An isoleucine in one strand of the target offers a binder both a branched, nonpolar side chain to lean against and a backbone available for hydrogen bonding. The target is a DUF3225 domain-containing protein from an unclassified Pantoea, and the binder is a 126-residue nanobody. All structures and effects described here are computed by a prediction model, not measured, and real binding may differ.

Target sequence: MIMNDPKTVREITDIVKAYDKALIENDLDAINAFFLNSEEIVRYGPNENLYGAKAIAAFRAARPAGPKPRSVTAIHVIVTGKDHAIAHTEFFTPDSDKCGRQTQCWSRFPDGWKIIGAHVSYIS

Starting nanobody: QVQLVESGGGLVQAGGSLRLSCAASGRTSEIQVTGWFRQAPGKEREIVGAIRNRDGNTYYADSVRGRVTISRDYAQNTVYLQMNSLKPEDTAVYYCAAAPIDYGPNSENDHLYDYWGQGTQVTVSS

Predicted starting complex, target first:
Amino acid sequence: MIMNDPKTVREITDIVKAYDKALIENDLDAINAFFLNSEEIVRYGPNENLYGAKAIAAFRAARPAGPKPRSVTAIHVIVTGKDHAIAHTEFFTPDSDKCGRQTQCWSRFPDGWKIIGAHVSYIS
Amino acid sequence: QVQLVESGGGLVQAGGSLRLSCAASGRTSEIQVTGWFRQAPGKEREIVGAIRNRDGNTYYADSVRGRVTISRDYAQNTVYLQMNSLKPEDTAVYYCAAAPIDYGPNSENDHLYDYWGQGTQVTVSS
Repeated sequence: MIMNDPKTVREITDIVKAYDKALIENDLDAINAFFLNSEEIVRYGPNENLYGAKAIAAFRAARPAGPKPRSVTAIHVIVTGKDHAIAHTEFFTPDSDKCGRQTQCWSRFPDGWKIIGAHVSYIS
Repeated sequence: QVQLVESGGGLVQAGGSLRLSCAASGRTSEIQVTGWFRQAPGKEREIVGAIRNRDGNTYYADSVRGRVTISRDYAQNTVYLQMNSLKPEDTAVYYCAAAPIDYGPNSENDHLYDYWGQGTQVTVSS
């Protein structure tokens, strides 16, 4: 099994940056398009558990102000084969020195890379 | 927004030592990783090592491991590359580079760095 193919690492890194841009812009259509359209995916947020693509989309639609602005300070990617990746993003918000951590599990589908699981937490 | 200037290059005999400096100016607070790269004539640019802002960890290429040390001076916004036991194959133009995102193990990939210095020549005579 190939590990960390450089082209695939670059591809996932660019996609993670695009996801962060969509978040900062609160572009709900773009954000939702990154997730696999399946009721089997799970996103654990800092204060919520979201089961399925519909729940994830509804959560974001119900938050009109969007998330706080954030600065991404680290992106750590591991790729197994050419179709699976885990991306870890570390970030800060302007009013806190606590590190936010986001883990995304990515898989390649015929129509592109999709998040199949996600977790966001803050270091205590 | 960030400018990097290398200095300290020159001619040195094999077995000698040299310290390179990378002075950063501009919006330096956004830098999360600084890397040292080198390019010998006719070869591709390659990592020498990097220092990560988040945890202070350093990474070194196998070809230089044990012979180089990367360090940082917070007050002067300067990153140093100390090179010891120099060999003729270390002859190259040395570049410092910086990025606003720490890429962990992927920091050896020069395409991930946003800011680059002009380079400084190191020549190691036999």

Numbering runs sequentially along each chain and follows no antibody scheme. The isoleucine is Ile75, and the site spans the target's strand residues Val72 to Val77 and a helical surface including Val9, Arg10, Thr13 and Lys17. The nanobody approaches mainly through its CDR3 loop, where every substitution below lies. Each variant is built on and compared with the best design so far, called the working design.

## Variant 1: Tyr103Lys + Asn106Tyr

The binder's Tyr103 rests against the target's Thr13, Lys17 and Ile75 and hydrogen-bonds to Lys17, while Asn106 meets the target's Val9. For this variant, predicted binding deteriorates, and the model finds no reliable pose. A lysine near Lys17 may be repelled, although the two substitutions cannot be separated.

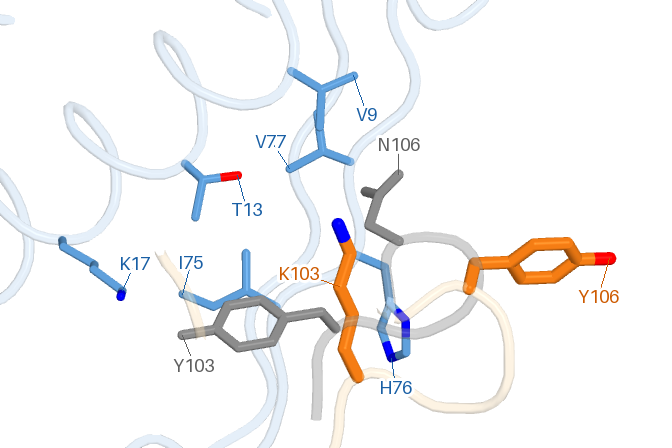
Tyr103Lys + Asn106Tyr near the target's Val9, Thr13, Lys17 and Ile75, with old side chains gray, new ones orange and target residues blue. Dashes in these pictures mark polar contacts in a single prediction; the text counts only contacts that most of the models share.

## Variant 2: Gly104Ala + Asn106Gln

Gly104 grazes the target's His76, and Asn106 lies against Val9. The prediction is a worse binder, with no dependable placement. Both substitutions add bulk, and alanine also restricts the backbone, so either might disturb the loop.

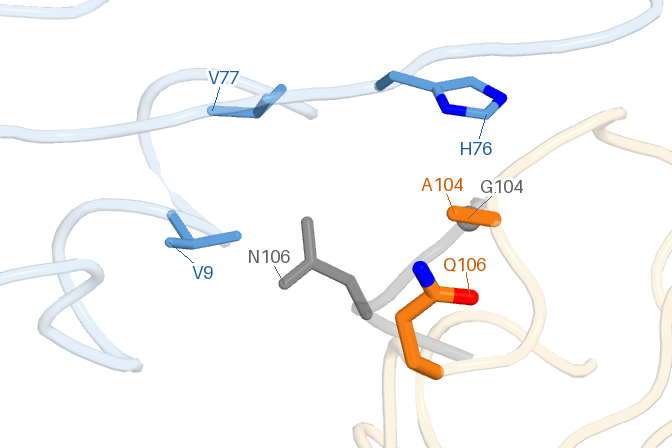
Gly104Ala + Asn106Gln laid onto the earlier pose, beside the target's Val9, His76 and Val77.

## Variant 3: Ile101Lys + Asn106Ser

Ile101 covers the target's Val72, Ala74 and Ile75, and Asn106 touches Val9. Per the model, binding moves downward and the pose becomes uncertain. A charge on this nonpolar patch is a plausible cause, though the serine may contribute.

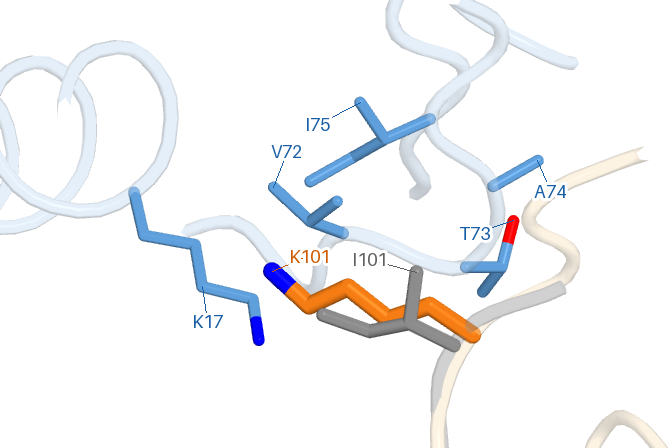
Ile101Lys laid onto the earlier pose, against the target's Val72, Ala74 and Ile75.

## Variant 4: Pro100Arg + Tyr103Ser

Pro100 brushes the target's Val72, while Tyr103 bridges Thr13, Lys17 and Ile75. Predicted binding resembles that of the working design, which is retained.

Arg100 finds no lasting partner, and Ser103 only skims Ile75 and His76. The pose shifts: the binder's Ile101 reaches Thr73, Asn109 hydrogen-bonds to Thr13, and Asp110 forms a salt bridge with Arg10. Meanwhile, the binder's Gln32 leaves Thr73 and its Arg54 loses a salt bridge with Glu90. The gains appear to offset the losses.

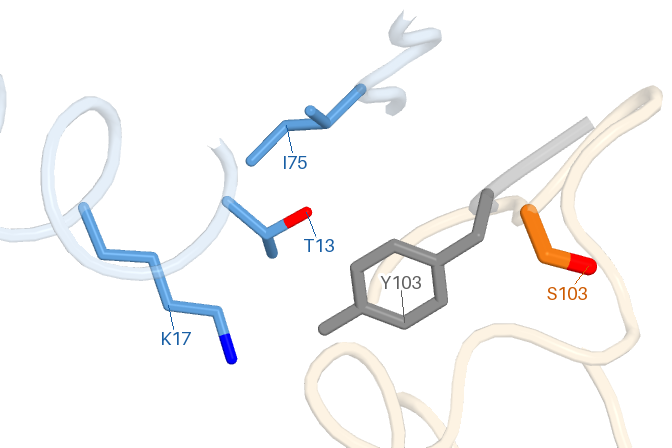
Tyr103Ser beside the target's Thr13, Lys17 and Ile75.

## Variant 5: Asp102Arg + Tyr103Trp

Asp102 lies against the target's Ala74 and forms backbone-to-backbone hydrogen bonds with Thr73 and Ile75, next to Tyr103 and its bond to Lys17. If both are replaced, binding is expected to weaken. No convincing complex emerges. Arginine reverses a charge and tryptophan trades the hydroxyl for a larger ring, so either could upset the pairing with the strand.

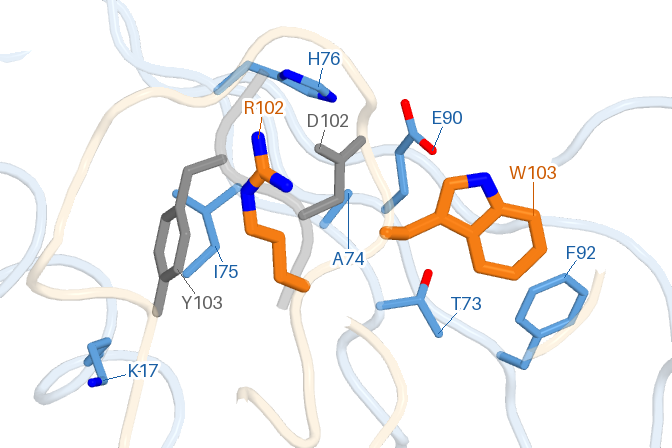
Asp102Arg + Tyr103Trp near the target's Lys17, Thr73, Ala74 and Ile75.

## Variant 6: Leu112Tyr

Leu112 only just reaches Thr13 on the target's helix. For this variant, the model suggests that binding improves. Tyr112 settles against Thr13, probably because its longer, flatter side chain spans a gap that leucine leaves open. The variant becomes the working design.

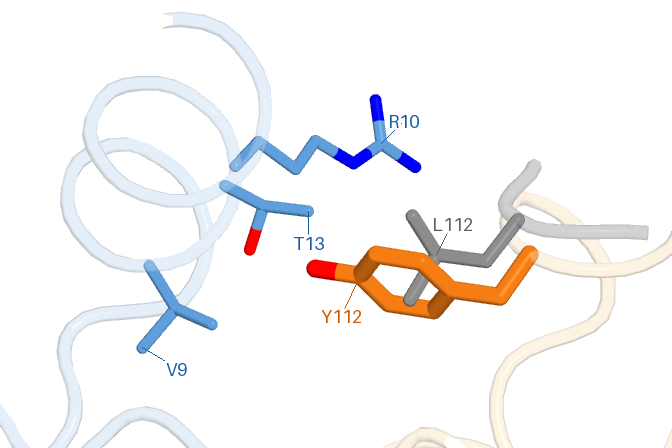
Leu112Tyr beside the target's Val9, Arg10 and Thr13.

## Variant 7: Gly104Ile

Gly104 makes only glancing contact with the target's His76. The prediction is a much worse binder, which the model cannot place with confidence. This single substitution suggests that the loop needs glycine's small size or backbone freedom, however little the residue touches.

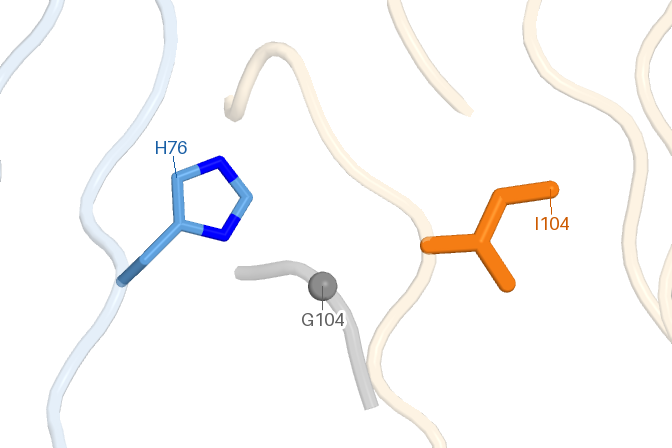
Gly104Ile laid onto the earlier pose, next to the target's His76.

## Variant 8: Tyr103Gly

Tyr103 sits against the target's Thr13 and Ile75 and hydrogen-bonds to Lys17. Per the model, binding moves sharply downward, leaving no trustworthy pose. Glycine removes the link between helix and strand and probably loosens the loop. Serine was tolerated here in variant 4, but alongside Pro100Arg and in a shifted pose.

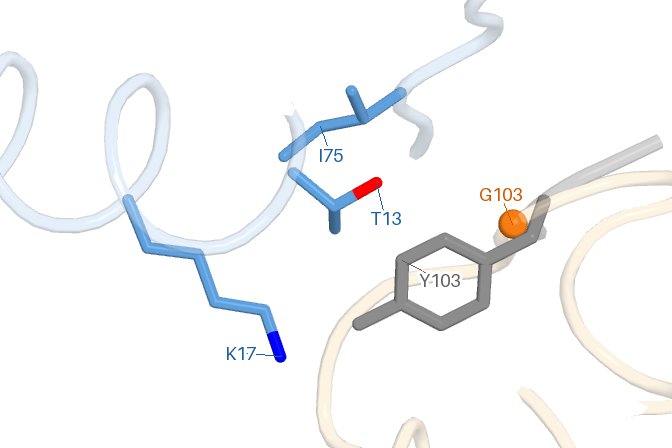
Tyr103Gly beside the target's Thr13, Lys17 and Ile75.

## Variant 9: Asp102Ser + Tyr103Leu

Asp102 pairs with the target's strand, and Tyr103 reaches across to Lys17. Predicted binding trails far behind that of the working design, and the pose is unresolved. Leucine cannot hydrogen-bond to Lys17. Serine could in principle keep the backbone bonds, but the aspartate side chain may help shape the loop.

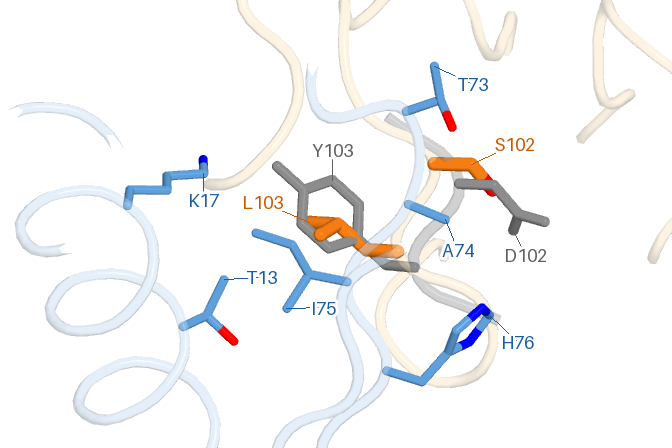
Asp102Ser + Tyr103Leu near the target's Thr13, Lys17, Thr73 and Ile75.

## Variant 10: Asn106Tyr + Asn109Tyr

In the working design, Asn106 lightly touches the target's Val9 and Val77, and Asn109 has no stable partner. If both become tyrosine, binding is expected to improve, and the pair is carried forward.

Tyr106 lies against both valines and hydrogen-bonds to Asn4 and the backbone of Val77, while Tyr109 grazes Pro6. A ring tipped with a hydroxyl seems suited to a nonpolar patch with polar edges, though neither substitution is tested alone. Tyr106 also appeared in variant 1, where losing Tyr103 may have masked any benefit.

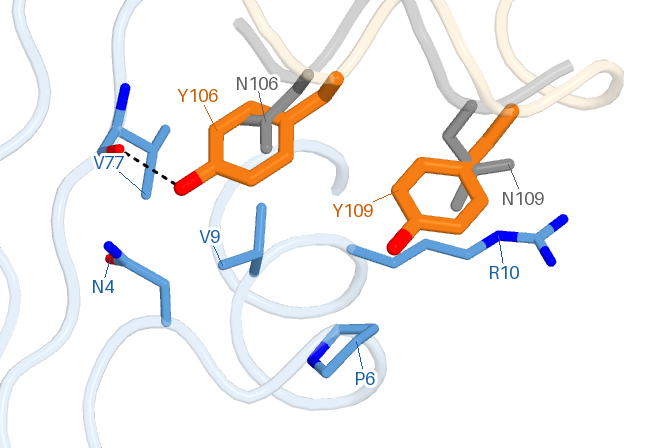
Asn106Tyr + Asn109Tyr near the target's Asn4, Pro6, Val9 and Val77.

## Variant 11: Gly104Asn + Tyr106Asp

Gly104 skims the target's His76, and Tyr106 engages Asn4, Val9 and Val77. For this variant, predicted binding deteriorates greatly, with no credible pose. Aspartate would bring a charge to the valines, and asparagine may crowd or bend the loop; either could account for the result.

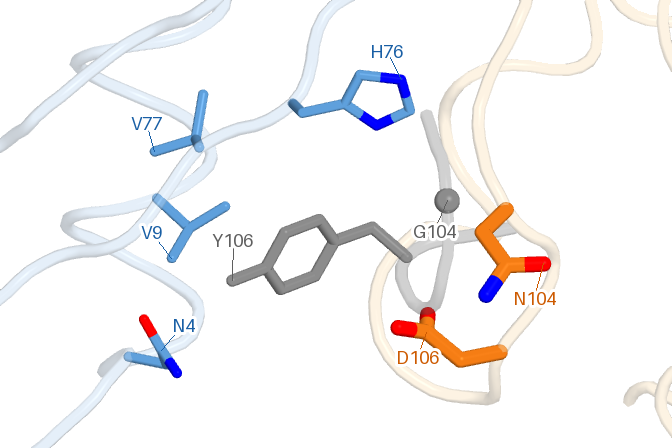
Gly104Asn + Tyr106Asp laid onto the earlier pose, near the target's Asn4, Val9, His76 and Val77.

## Variant 12: Tyr106Ile + Tyr109Phe

Tyr106 covers the target's valines and bonds to Asn4, while Tyr109 brushes Pro6. The model predicts a far worse binder. Ile106 makes no lasting contact, Phe109 lies against Arg10, and the binder's Gln32 loses Thr73. Nonpolar character alone seems insufficient at 106, since isoleucine lacks tyrosine's reach and hydroxyl, but the change at 109 may share the cost.

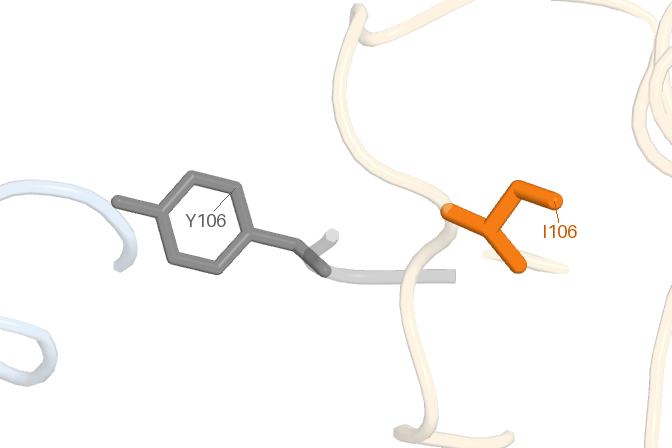
Tyr106Ile, with the old binder laid onto the new pose and no target residue close enough to draw.

## Variant 13: Ile101Leu

Ile101 fits against the target's Val72, Ala74 and Ile75. Per the model, binding moves steeply downward, and no reliable pose remains. Leucine has the same size and similar hydrophobicity, so shape is the likely issue. Isoleucine branches nearer the backbone, which may suit both this patch and an extended conformation alongside the strand.

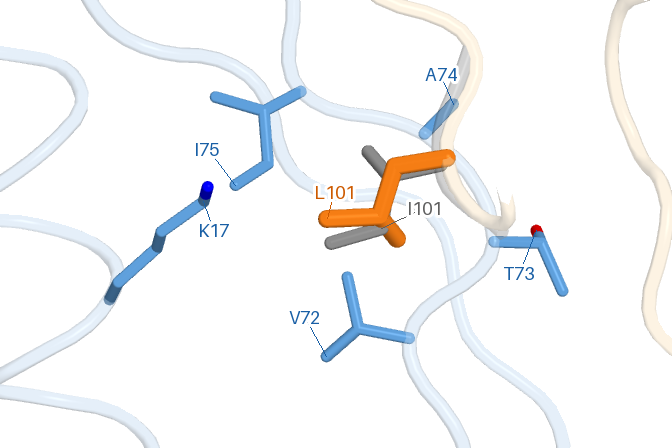
Ile101Leu against the target's Val72, Ala74 and Ile75.

## Variant 14: Tyr106Pro + Tyr109Phe

Tyr106 contacts the target's Asn4, Val9 and Val77, and Tyr109 sits at the edge of Pro6. Predicted binding falls well short of the working design's. The binder's Pro106 has no steady hold on the target, although Phe109 rests against Pro6. That closer contact apparently cannot make up for what is lost at 106, though phenylalanine's own effect remains unknown.

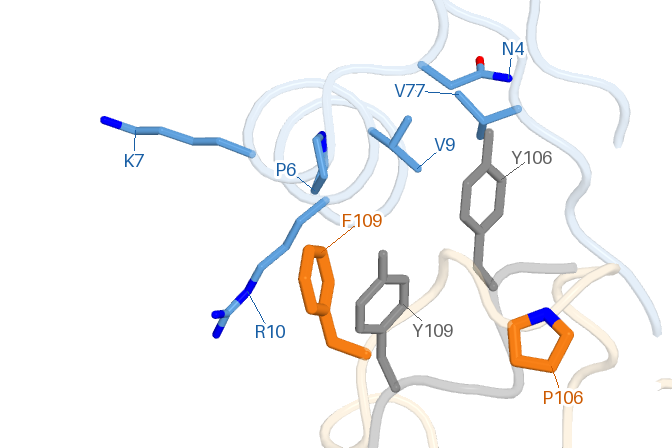
Tyr106Pro + Tyr109Phe near the target's Asn4, Pro6, Val9 and Val77.

## Variant 15: Ser107Asn + His111Tyr

Ser107 makes no consistent contact with the target, and His111 lies against its Arg10. If these substitutions are introduced, binding is expected to strengthen, and both enter the working design. Asn107 also stays clear of the target, and Tyr111 keeps Arg10 as its partner, so the contacts do not explain the gain. Tyrosine may stack better with arginine, or asparagine may steady the loop.

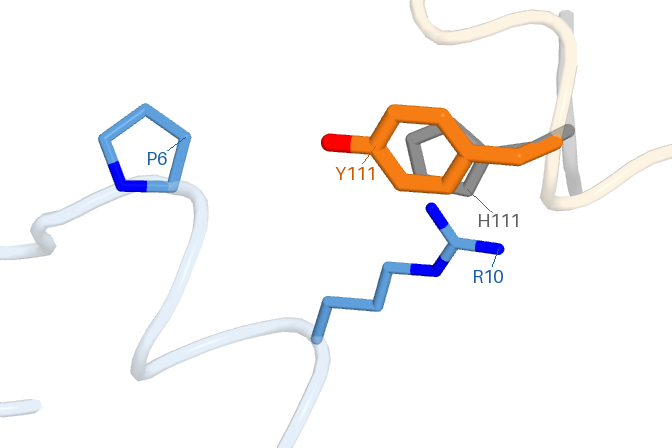
His111Tyr beside the target's Pro6 and Arg10.

## Variant 16: Pro100Gln + Tyr112Asn

Pro100 grazes the target's Val72 and Thr73, and Tyr112 leans on Thr13. For this variant, computed binding deteriorates. Gln100 keeps the same light contacts, but Asn112 no longer holds Thr13. This agrees with variant 6 in suggesting that position 112 needs reach, although losing proline's rigidity may also matter.

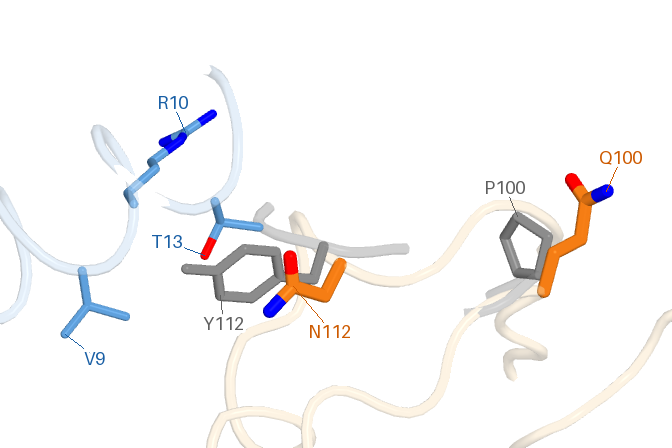
Pro100Gln + Tyr112Asn near the target's Val9, Arg10 and Thr13.

## Variant 17: Ile101Thr + Tyr111Gln

Ile101 occupies the target's patch of Val72, Ala74 and Ile75, and Tyr111 rests against Arg10. The prediction is a much worse binder with no settled pose. Threonine keeps the early branch but is smaller and more polar, while glutamine removes the ring from Arg10. Both losses may contribute.

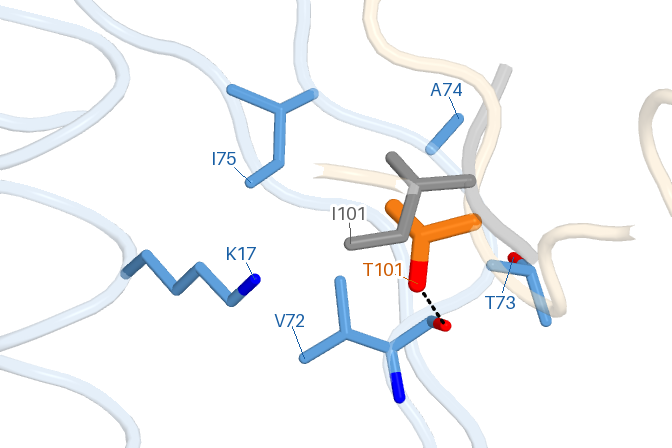
Ile101Thr against the target's Val72, Ala74 and Ile75.

## The final design

The best design is variant 15, which differs from the start by Asn106Tyr + Ser107Asn + Asn109Tyr + His111Tyr + Leu112Tyr. It is predicted to bind far better than the starting nanobody, and its interface is modelled with confidence.

Final nanobody: QVQLVESGGGLVQAGGSLRLSCAASGRTSEIQVTGWFRQAPGKEREIVGAIRNRDGNTYYADSVRGRVTISRDYAQNTVYLQMNSLKPEDTAVYYCAAAPIDYGPYNEYDYYYDYWGQGTQVTVSS

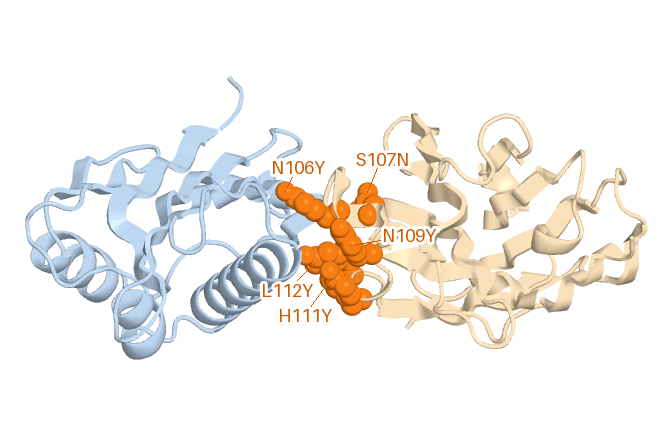
The whole final complex, with the target pale blue, the binder pale orange and the side chains that differ from the start as orange spheres.

Along the target's strand, the predictions favor keeping the binder's original core. Ile101 supplies a nonpolar side chain of specific shape to Val72, Ala74 and Ile75. Asp102 pairs its backbone with Thr73 and Ile75, Tyr103 links Ile75 to Thr13 and Lys17, and Gly104 probably gives the loop room to turn. Gln32, in CDR1, adds contact with Thr73.

Around that core, the predictions favor tyrosines facing the target's helix: at 106 for Val9 and the neighboring Val77 and Asn4, at 109 for Pro6, at 111 for Arg10, and at 112 for Thr13. Only the gain at 112 is shown by a single substitution.

The predictions disfavor replacing Ile101, even with leucine, enlarging Gly104, or stripping Tyr103 to glycine. With less certainty, because these changes come in pairs, they also argue against replacing Asp102, placing a charge near the nonpolar patches, or exchanging the tyrosines at 106, 111 and 112 for shorter, nonaromatic side chains.